Designing a small helical binder for a sorbose-family PTS IIB component

The site on this target, a PTS system sorbose subfamily IIB component from Eubacteriales, poses a problem of mixed chemistry. Exposed methionines, a phenylalanine and a valine lie among acidic and basic side chains, so a binder has to cover a greasy surface while accommodating the charges around it. All structures and binding effects here were predicted from models, and none was measured.

Target sequence: MNEIILSRVDSRLIHGQVMTMWSKTGGINHIYVVDDQVASDPFMKDVYLMAVPDSLGVTIHSVDDAVSQYKNGQMPDAKLLVLIKDVTTAYRLWKQGFPMESLQIGNLTPQKKTKILHRSSRLSEEHMPELLEMRRGGVMVYAQSVPTEKKIDVETWA

Starting binder, 64 residues: QLFSAEEVLEYLEERGMENKYFVYRYIKKVEKRRKRRGKNKPVLITLEELEQIIDVVEYYAKNN

Predicted structure:
Amino acid sequence: MNEIILSRVDSRLIHGQVMTMWSKTGGINHIYVVDDQVASDPFMKDVYLMAVPDSLGVTIHSVDDAVSQYKNGQMPDAKLLVLIKDVTTAYRLWKQGFPMESLQIGNLTPQKKTKILHRSSRLSEEHMPELLEMRRGGVMVYAQSVPTEKKIDVETWA
Amino acid sequence: QLFSAEEVLEYLEERGMENKYFVYRYIKKVEKRRKRRGKNKPVLITLEELEQIIDVVEYYAKNN
């Protein structure tokens, strides 16, 4: 049986904060990365796989593969951190039926000429159309970059 | 634009990056691991991928 403990958008994917803080949350024992580019790049997959300690599972999937795994009952039997590079990928994943009770906006790369709404995550106005659609569809979408910050529901900026 | 590991090192040298040798060594370690698994094709790295590799190397170096 699998359990999604956290779904996080983080433009850096696997980096120090994920490894030292978020991967230790809620009994997480598997990082489930969803990213089309990395999934299709065996070298970059190995870059990430080598950096993660053996005690922590890590797998890397395209959006299509992740949806297929869910629909076919093939998700890892683990407590998952679902880790996603950007809002558009999270939106595509949700639209295709991947389970998402909540979505944490942790670290984004803002485009220039857009208003920053939440400083630590760099959540900006450009991200809001997709996030608000997800929120209206029942996803608890919130900004939180580090565990000590308060969660801020994206409806705050609607 | 695509970079070999050696070109990455040159690129990082030109920019004065202090972690250039750690980044180069990590790339070579990944290549060596892949070679042992029969994956002998040359590795060419985009600038976006290099940025991701630098982030991983910074974590890896502090924890290993």

The binder presented its second and third helices and the loop between them. Each variant was built on, and compared with, the parent sequence, meaning the best design up to that point. Mutations always refer to the binder.

Y60K replaced a third-helix tyrosine that only grazed target M50 and A51. It was a probable improvement in predicted binding and became the parent sequence. The lysine packed against target A51, perhaps because a flexible chain settled there more easily than a ring.

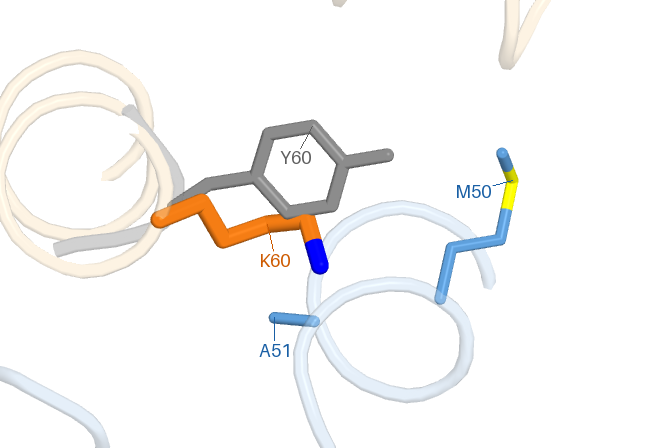
Y60K near target M50 and A51, with the old side chain gray, the new one orange and target residues blue. The close-ups each come from a single predicted structure, whose polar contacts are dashed; a bond that most other predictions lack is treated as absent in the text.

K29N/E49Y changed a second-helix lysine lying on target M50 and a third-helix glutamate that rested on target M44, close to the like charge of D41. Benchmarked against the parent sequence, it ranked equally for predicted binding and was dropped. The tyrosine hydrogen-bonded to target D41, while the asparagine nearly lost M50, so a gain and a loss may have cancelled.

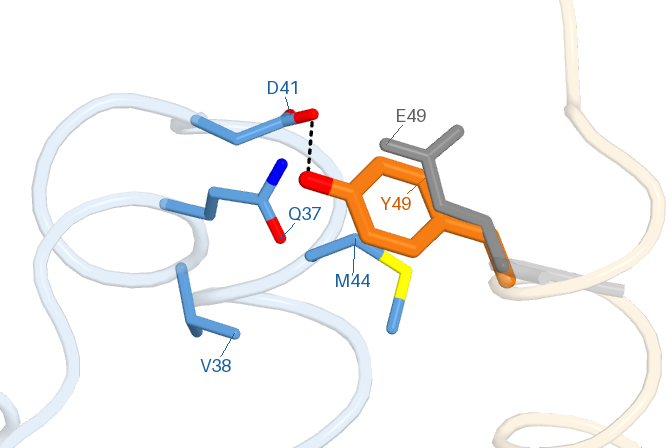
E49Y with target Q37, V38, D41 and M44.

E49K reversed the charge of that same glutamate beside target D41. The modeled grip tightened, and the mutation was kept. The lysine formed a salt bridge with target D41 and still covered M44, so the gain plausibly came from replacing a repulsion with a compatible polar contact.

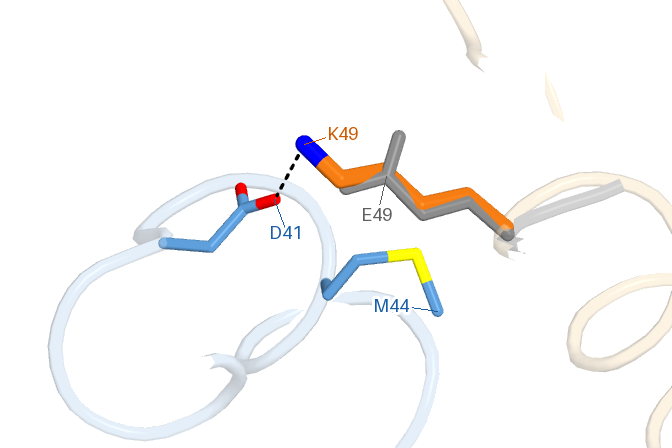
E49K with target D41 and M44.

Y59L removed a third-helix ring that lay across target G16, M19 and T20. The modeled complex suggested no change in binding, and the parent sequence stood. Leucine held only target M19, though binder V56 picked up target V47. The full ring appeared dispensable.

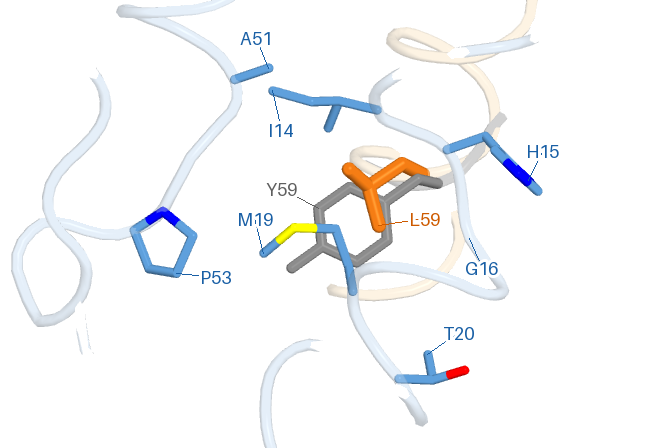
Y59L with target G16, M19, T20 and their neighbors.

V30I enlarged a second-helix valine nestled among target F43, D46, V47 and M50. The variant was predicted to lose affinity and was rejected. Isoleucine touched the same residues and some packing appeared elsewhere, but binder R34 lost its hydrogen bond to the target P42 backbone, and binder Y59 left target T20. The extra methyl group may have shifted an already snug fit.

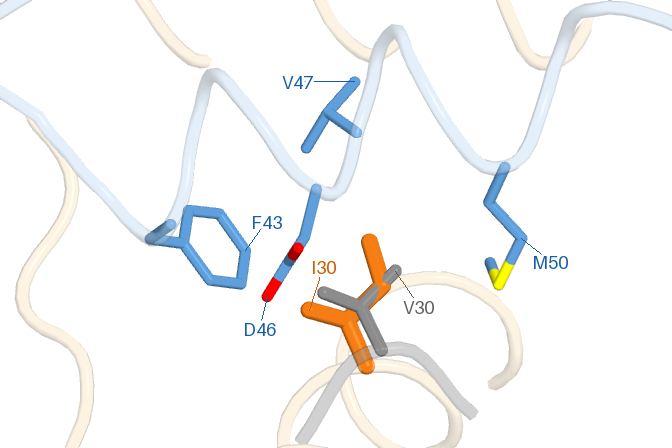
V30I among target F43, D46, V47 and M50.

I53D put a carboxylate in place of a third-helix isoleucine packed on target M44 and V47. This was a probable impairment of binding, and a large one, so it was discarded. The model could no longer place the binder reliably. Burying a charge against nonpolar side chains, with nothing to replace its water, was the likely cost.

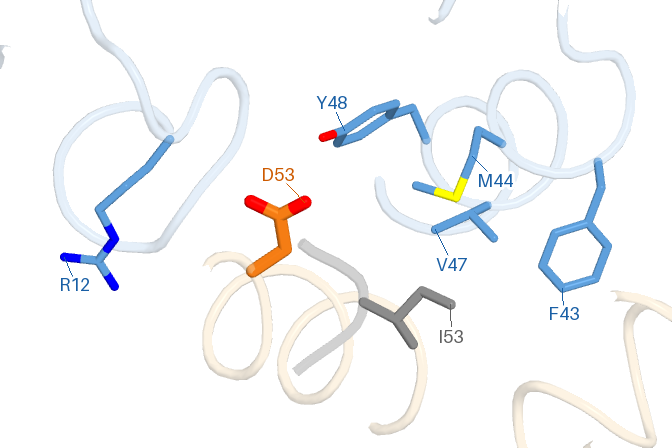
I53D laid onto the parent's pose, with target F43, M44, V47 and Y48.

V43R/K49T altered a loop valine touching target F43 and the lysine paired with target D41. Against the parent sequence it ranked lower for predicted binding and was not kept. The arginine took over the salt bridge to target D41 and still touched F43, while the threonine retained only M44. Relocating the charge did not appear to compensate, though neither mutation could be blamed individually.

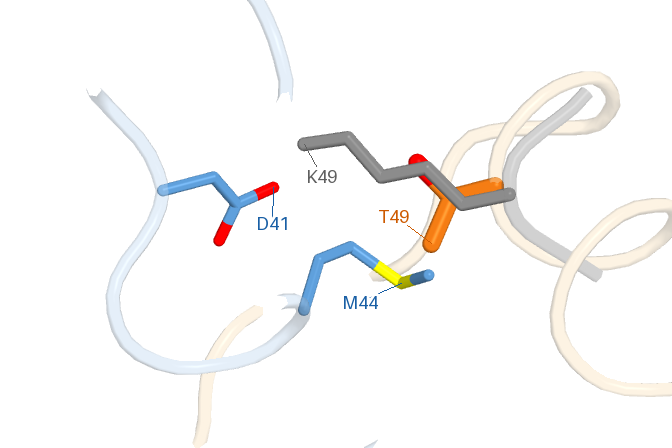
K49T with target D41 and M44.

V23T/E31L changed two second-helix residues, a valine with no steady target contact and a glutamate that brushed target F43. The predicted grip loosened sharply, and the pair was rejected. No dependable binding arrangement emerged. Such marginal contacts did not explain the loss, which may have arisen within the binder's own fold.

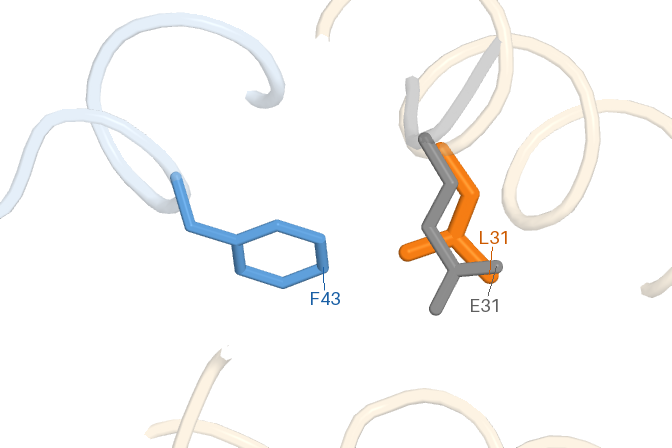
E31L beside target F43.

N63Q lengthened an amide at the end of the third helix, at the fringe of target T20. Modeling indicated unchanged binding, so the asparagine stayed. Glutamine made equally little contact, as might be expected at the interface's edge.

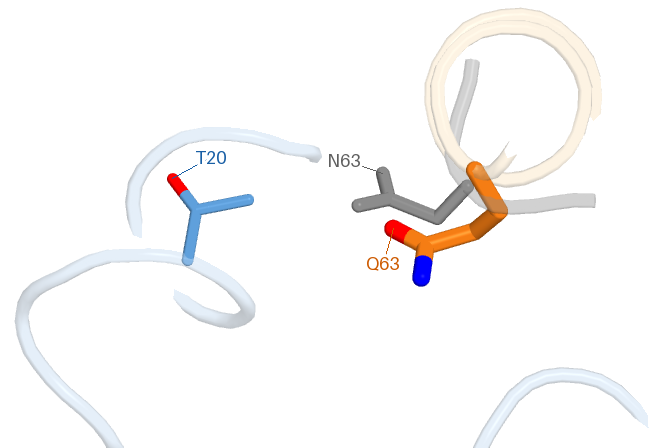
N63Q near target T20.

Q52N shortened a third-helix glutamine that packed on target M44. The variant was expected to keep the affinity of the parent sequence and was not adopted. Asparagine merely skimmed target S11, M44, Y48 and K85, suggesting that the glutamine had contributed little.

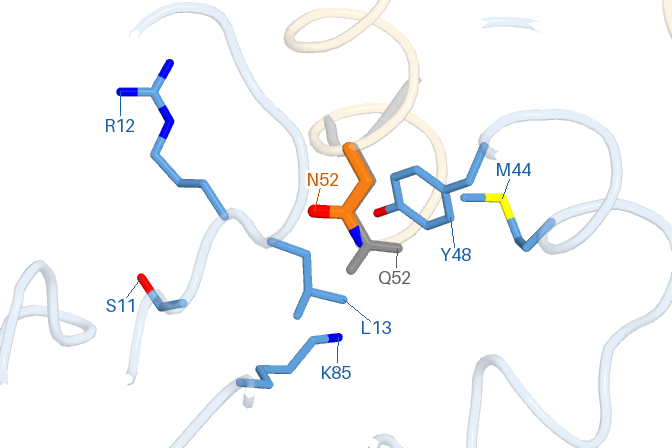
Q52N with target S11, R12, L13, M44, Y48 and K85.

R37W/K49E removed two salt-bridging residues, the second-helix arginine paired with target D46 and the lysine paired with target D41. The prediction was a probable impairment, and the parent sequence stood. Tryptophan found no stable contact, and glutamate again faced the like charge of target D41. The latter agreed with the earlier E49K result, but the arginine's share could not be separated.

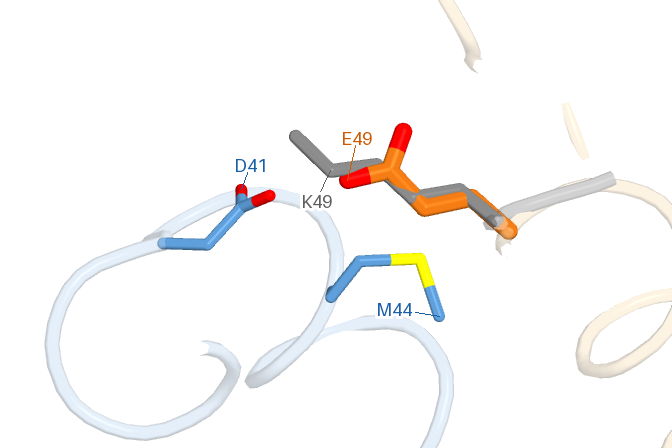
K49E with target D41 and M44.

K49Q exchanged the lysine on target D41 and M44 for a neutral amide. It ranked level with the parent sequence for predicted binding, and the lysine stayed. Glutamine hydrogen-bonded to target D41 and preserved the M44 packing. A positive charge thus seemed unnecessary if a suitable hydrogen-bond donor took its place.

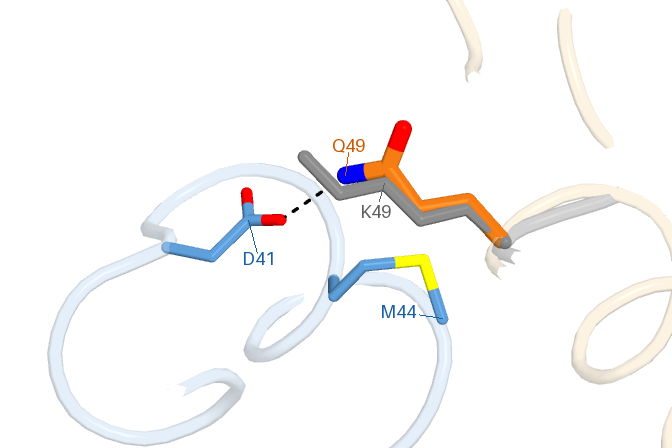
K49Q with target D41 and M44.

V56F introduced a ring where a third-helix valine met target Y48 and A51. The computed grip loosened greatly, and the variant was discarded. Phenylalanine reached target I14, V47 and A51 but gave up Y48. Binder E48 also lost a salt bridge to target K85, and binder Y59 lost target T20, as though the ring had wedged the helix out of position.

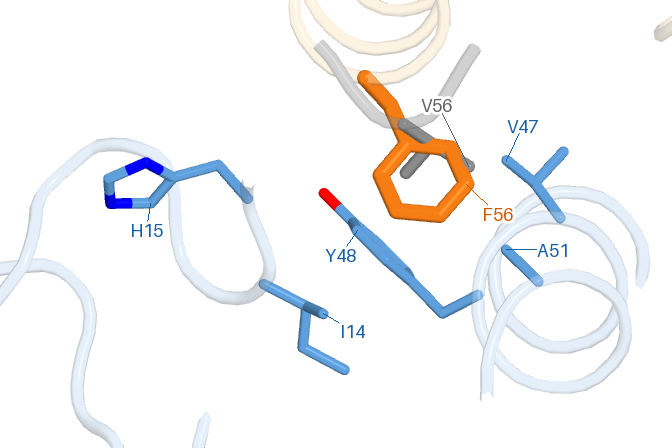
V56F among target I14, H15, V47, Y48 and A51.

V56E placed an acid at that same contact with target Y48 and A51. The modeling suggested much weaker binding, and valine was retained. No convincing complex formed. Taken with the phenylalanine result, this implied a tight, nonpolar recess that tolerated neither bulk nor a carboxylate.

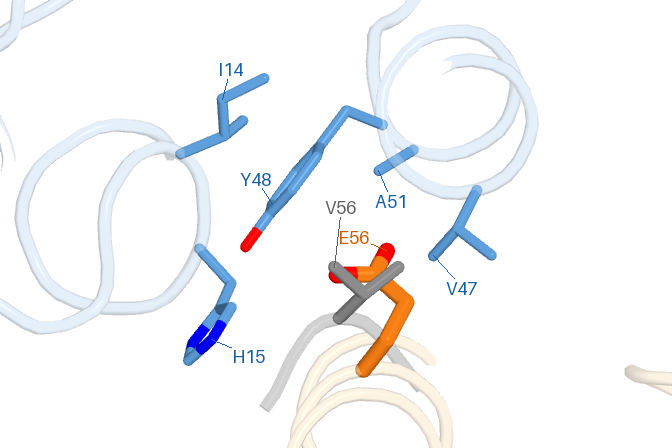
V56E among target I14, H15, V47, Y48 and A51.

Q52L swapped the glutamine on target M44 for a hydrophobic residue of similar size. The variant was predicted to gain affinity and became the parent sequence. Leucine kept target M44 and added R12 and L13. It probably buried nonpolar surface, including the hydrocarbon stem of the arginine, that neither amide had used well.

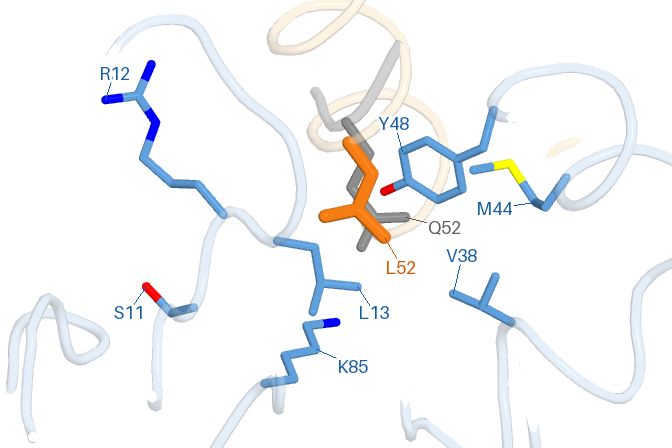
Q52L with target R12, L13, M44 and surrounding residues.

Y59F deleted the hydroxyl from the ring lying on target G16, M19 and T20. For predicted binding it was a probable wash, and tyrosine remained. Phenylalanine made the same contacts, so the hydroxyl apparently added little.

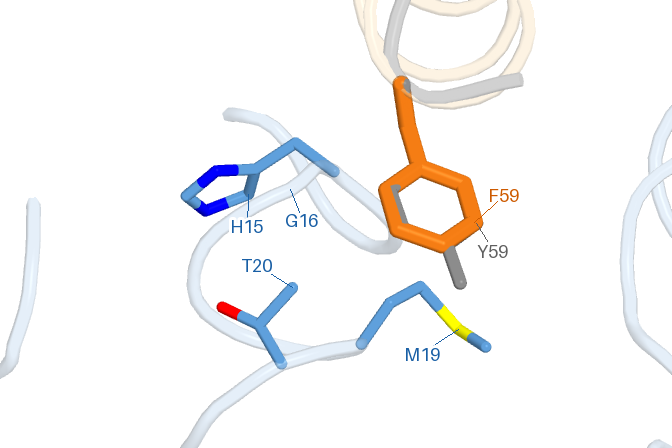
Y59F with target H15, G16, M19 and T20.

K29E/K49N replaced two lysines, one on target M50 and the other on target D41 and M44. Set against the parent sequence, it ranked higher for predicted binding, and both mutations were carried forward. Glutamate still packed on target M50, while asparagine hydrogen-bonded to both Q37 and D41 and kept M44. The added hydrogen bond was an attractive explanation, but neither mutation was tested alone.

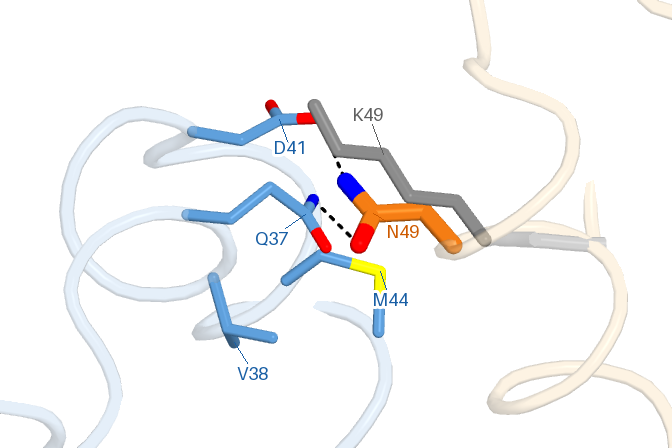
K49N with target Q37, V38, D41 and M44.

Y26L removed a second-helix tyrosine that packed on target V47, M50 and A51 and hydrogen-bonded to the backbone of V47 and A51. The modeled grip became far looser, and the mutation was rejected. Leucine reached only target M50, and new packing elsewhere did not compensate. The tyrosine probably served as an anchor through both its ring and its hydroxyl.

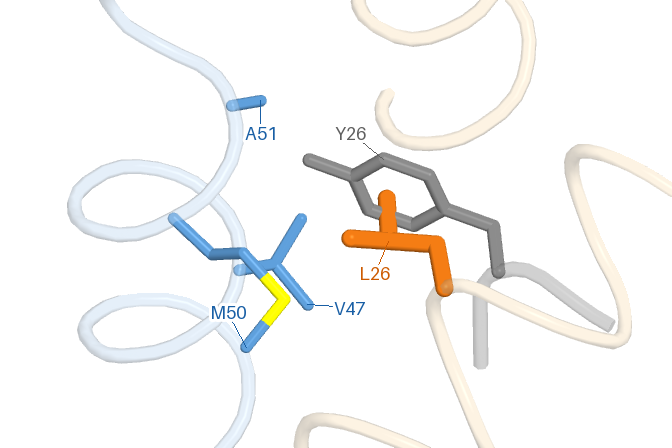
Y26L with target V47, M50 and A51.

E31L, this time alone, replaced the glutamate at the margin of target F43. The modeled complex suggested unaltered binding, so it was not adopted. Leucine packed on target F43 without evident benefit. Its harmlessness here pointed to V23T as the cause of the earlier pair's loss, although the parent sequence had changed in between.

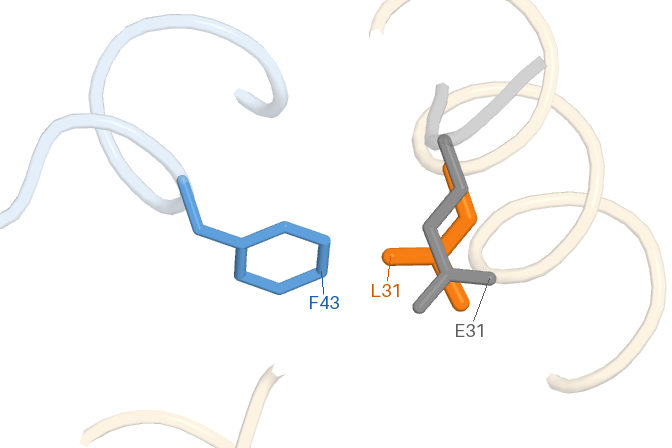
E31L against target F43.

The best design overall was therefore the K29E/K49N variant, which differed from the start by K29E/E49N/Q52L/Y60K. Its predicted binding was far better than that of the starting binder, and its interface was modeled with confidence.

Final sequence: QLFSAEEVLEYLEERGMENKYFVYRYIKEVEKRRKRRGKNKPVLITLENLELIIDVVEYKAKNN

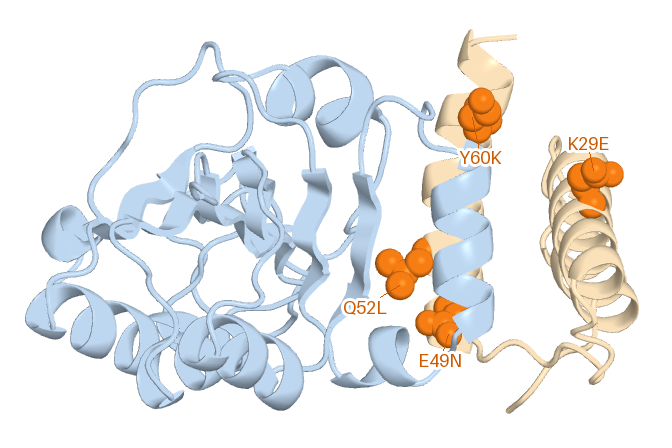
The final complex, with the target pale blue, the binder pale orange and side chains that differ from the start as orange spheres.

The predictions favored a closely fitted nonpolar core over the target helix bearing F43, M44, V47, Y48, M50 and A51. On the binder, that meant valines at 30 and 56, isoleucine at 53, and a tyrosine at 26 able to reach the target backbone. Leucine at 52 extended this core toward target R12 and L13, and lysine at 60 did better than tyrosine beside target A51.

At the rim, the models favored a hydrogen-bond donor at binder position 49 facing target D41, either lysine or an amide, with asparagine in the best design alongside E29. Binder R34 and R37 paired with target D46, and binder D55 with target R12, though none was varied alone. Binder position 59 accepted tyrosine, phenylalanine or leucine, and the substitutions at 31 and 63 mattered little on their own. The changes to avoid were extra bulk at 30 or 56, an acid at 49, 53 or 56, loss of the tyrosine at 26 and, less certainly, threonine at 23.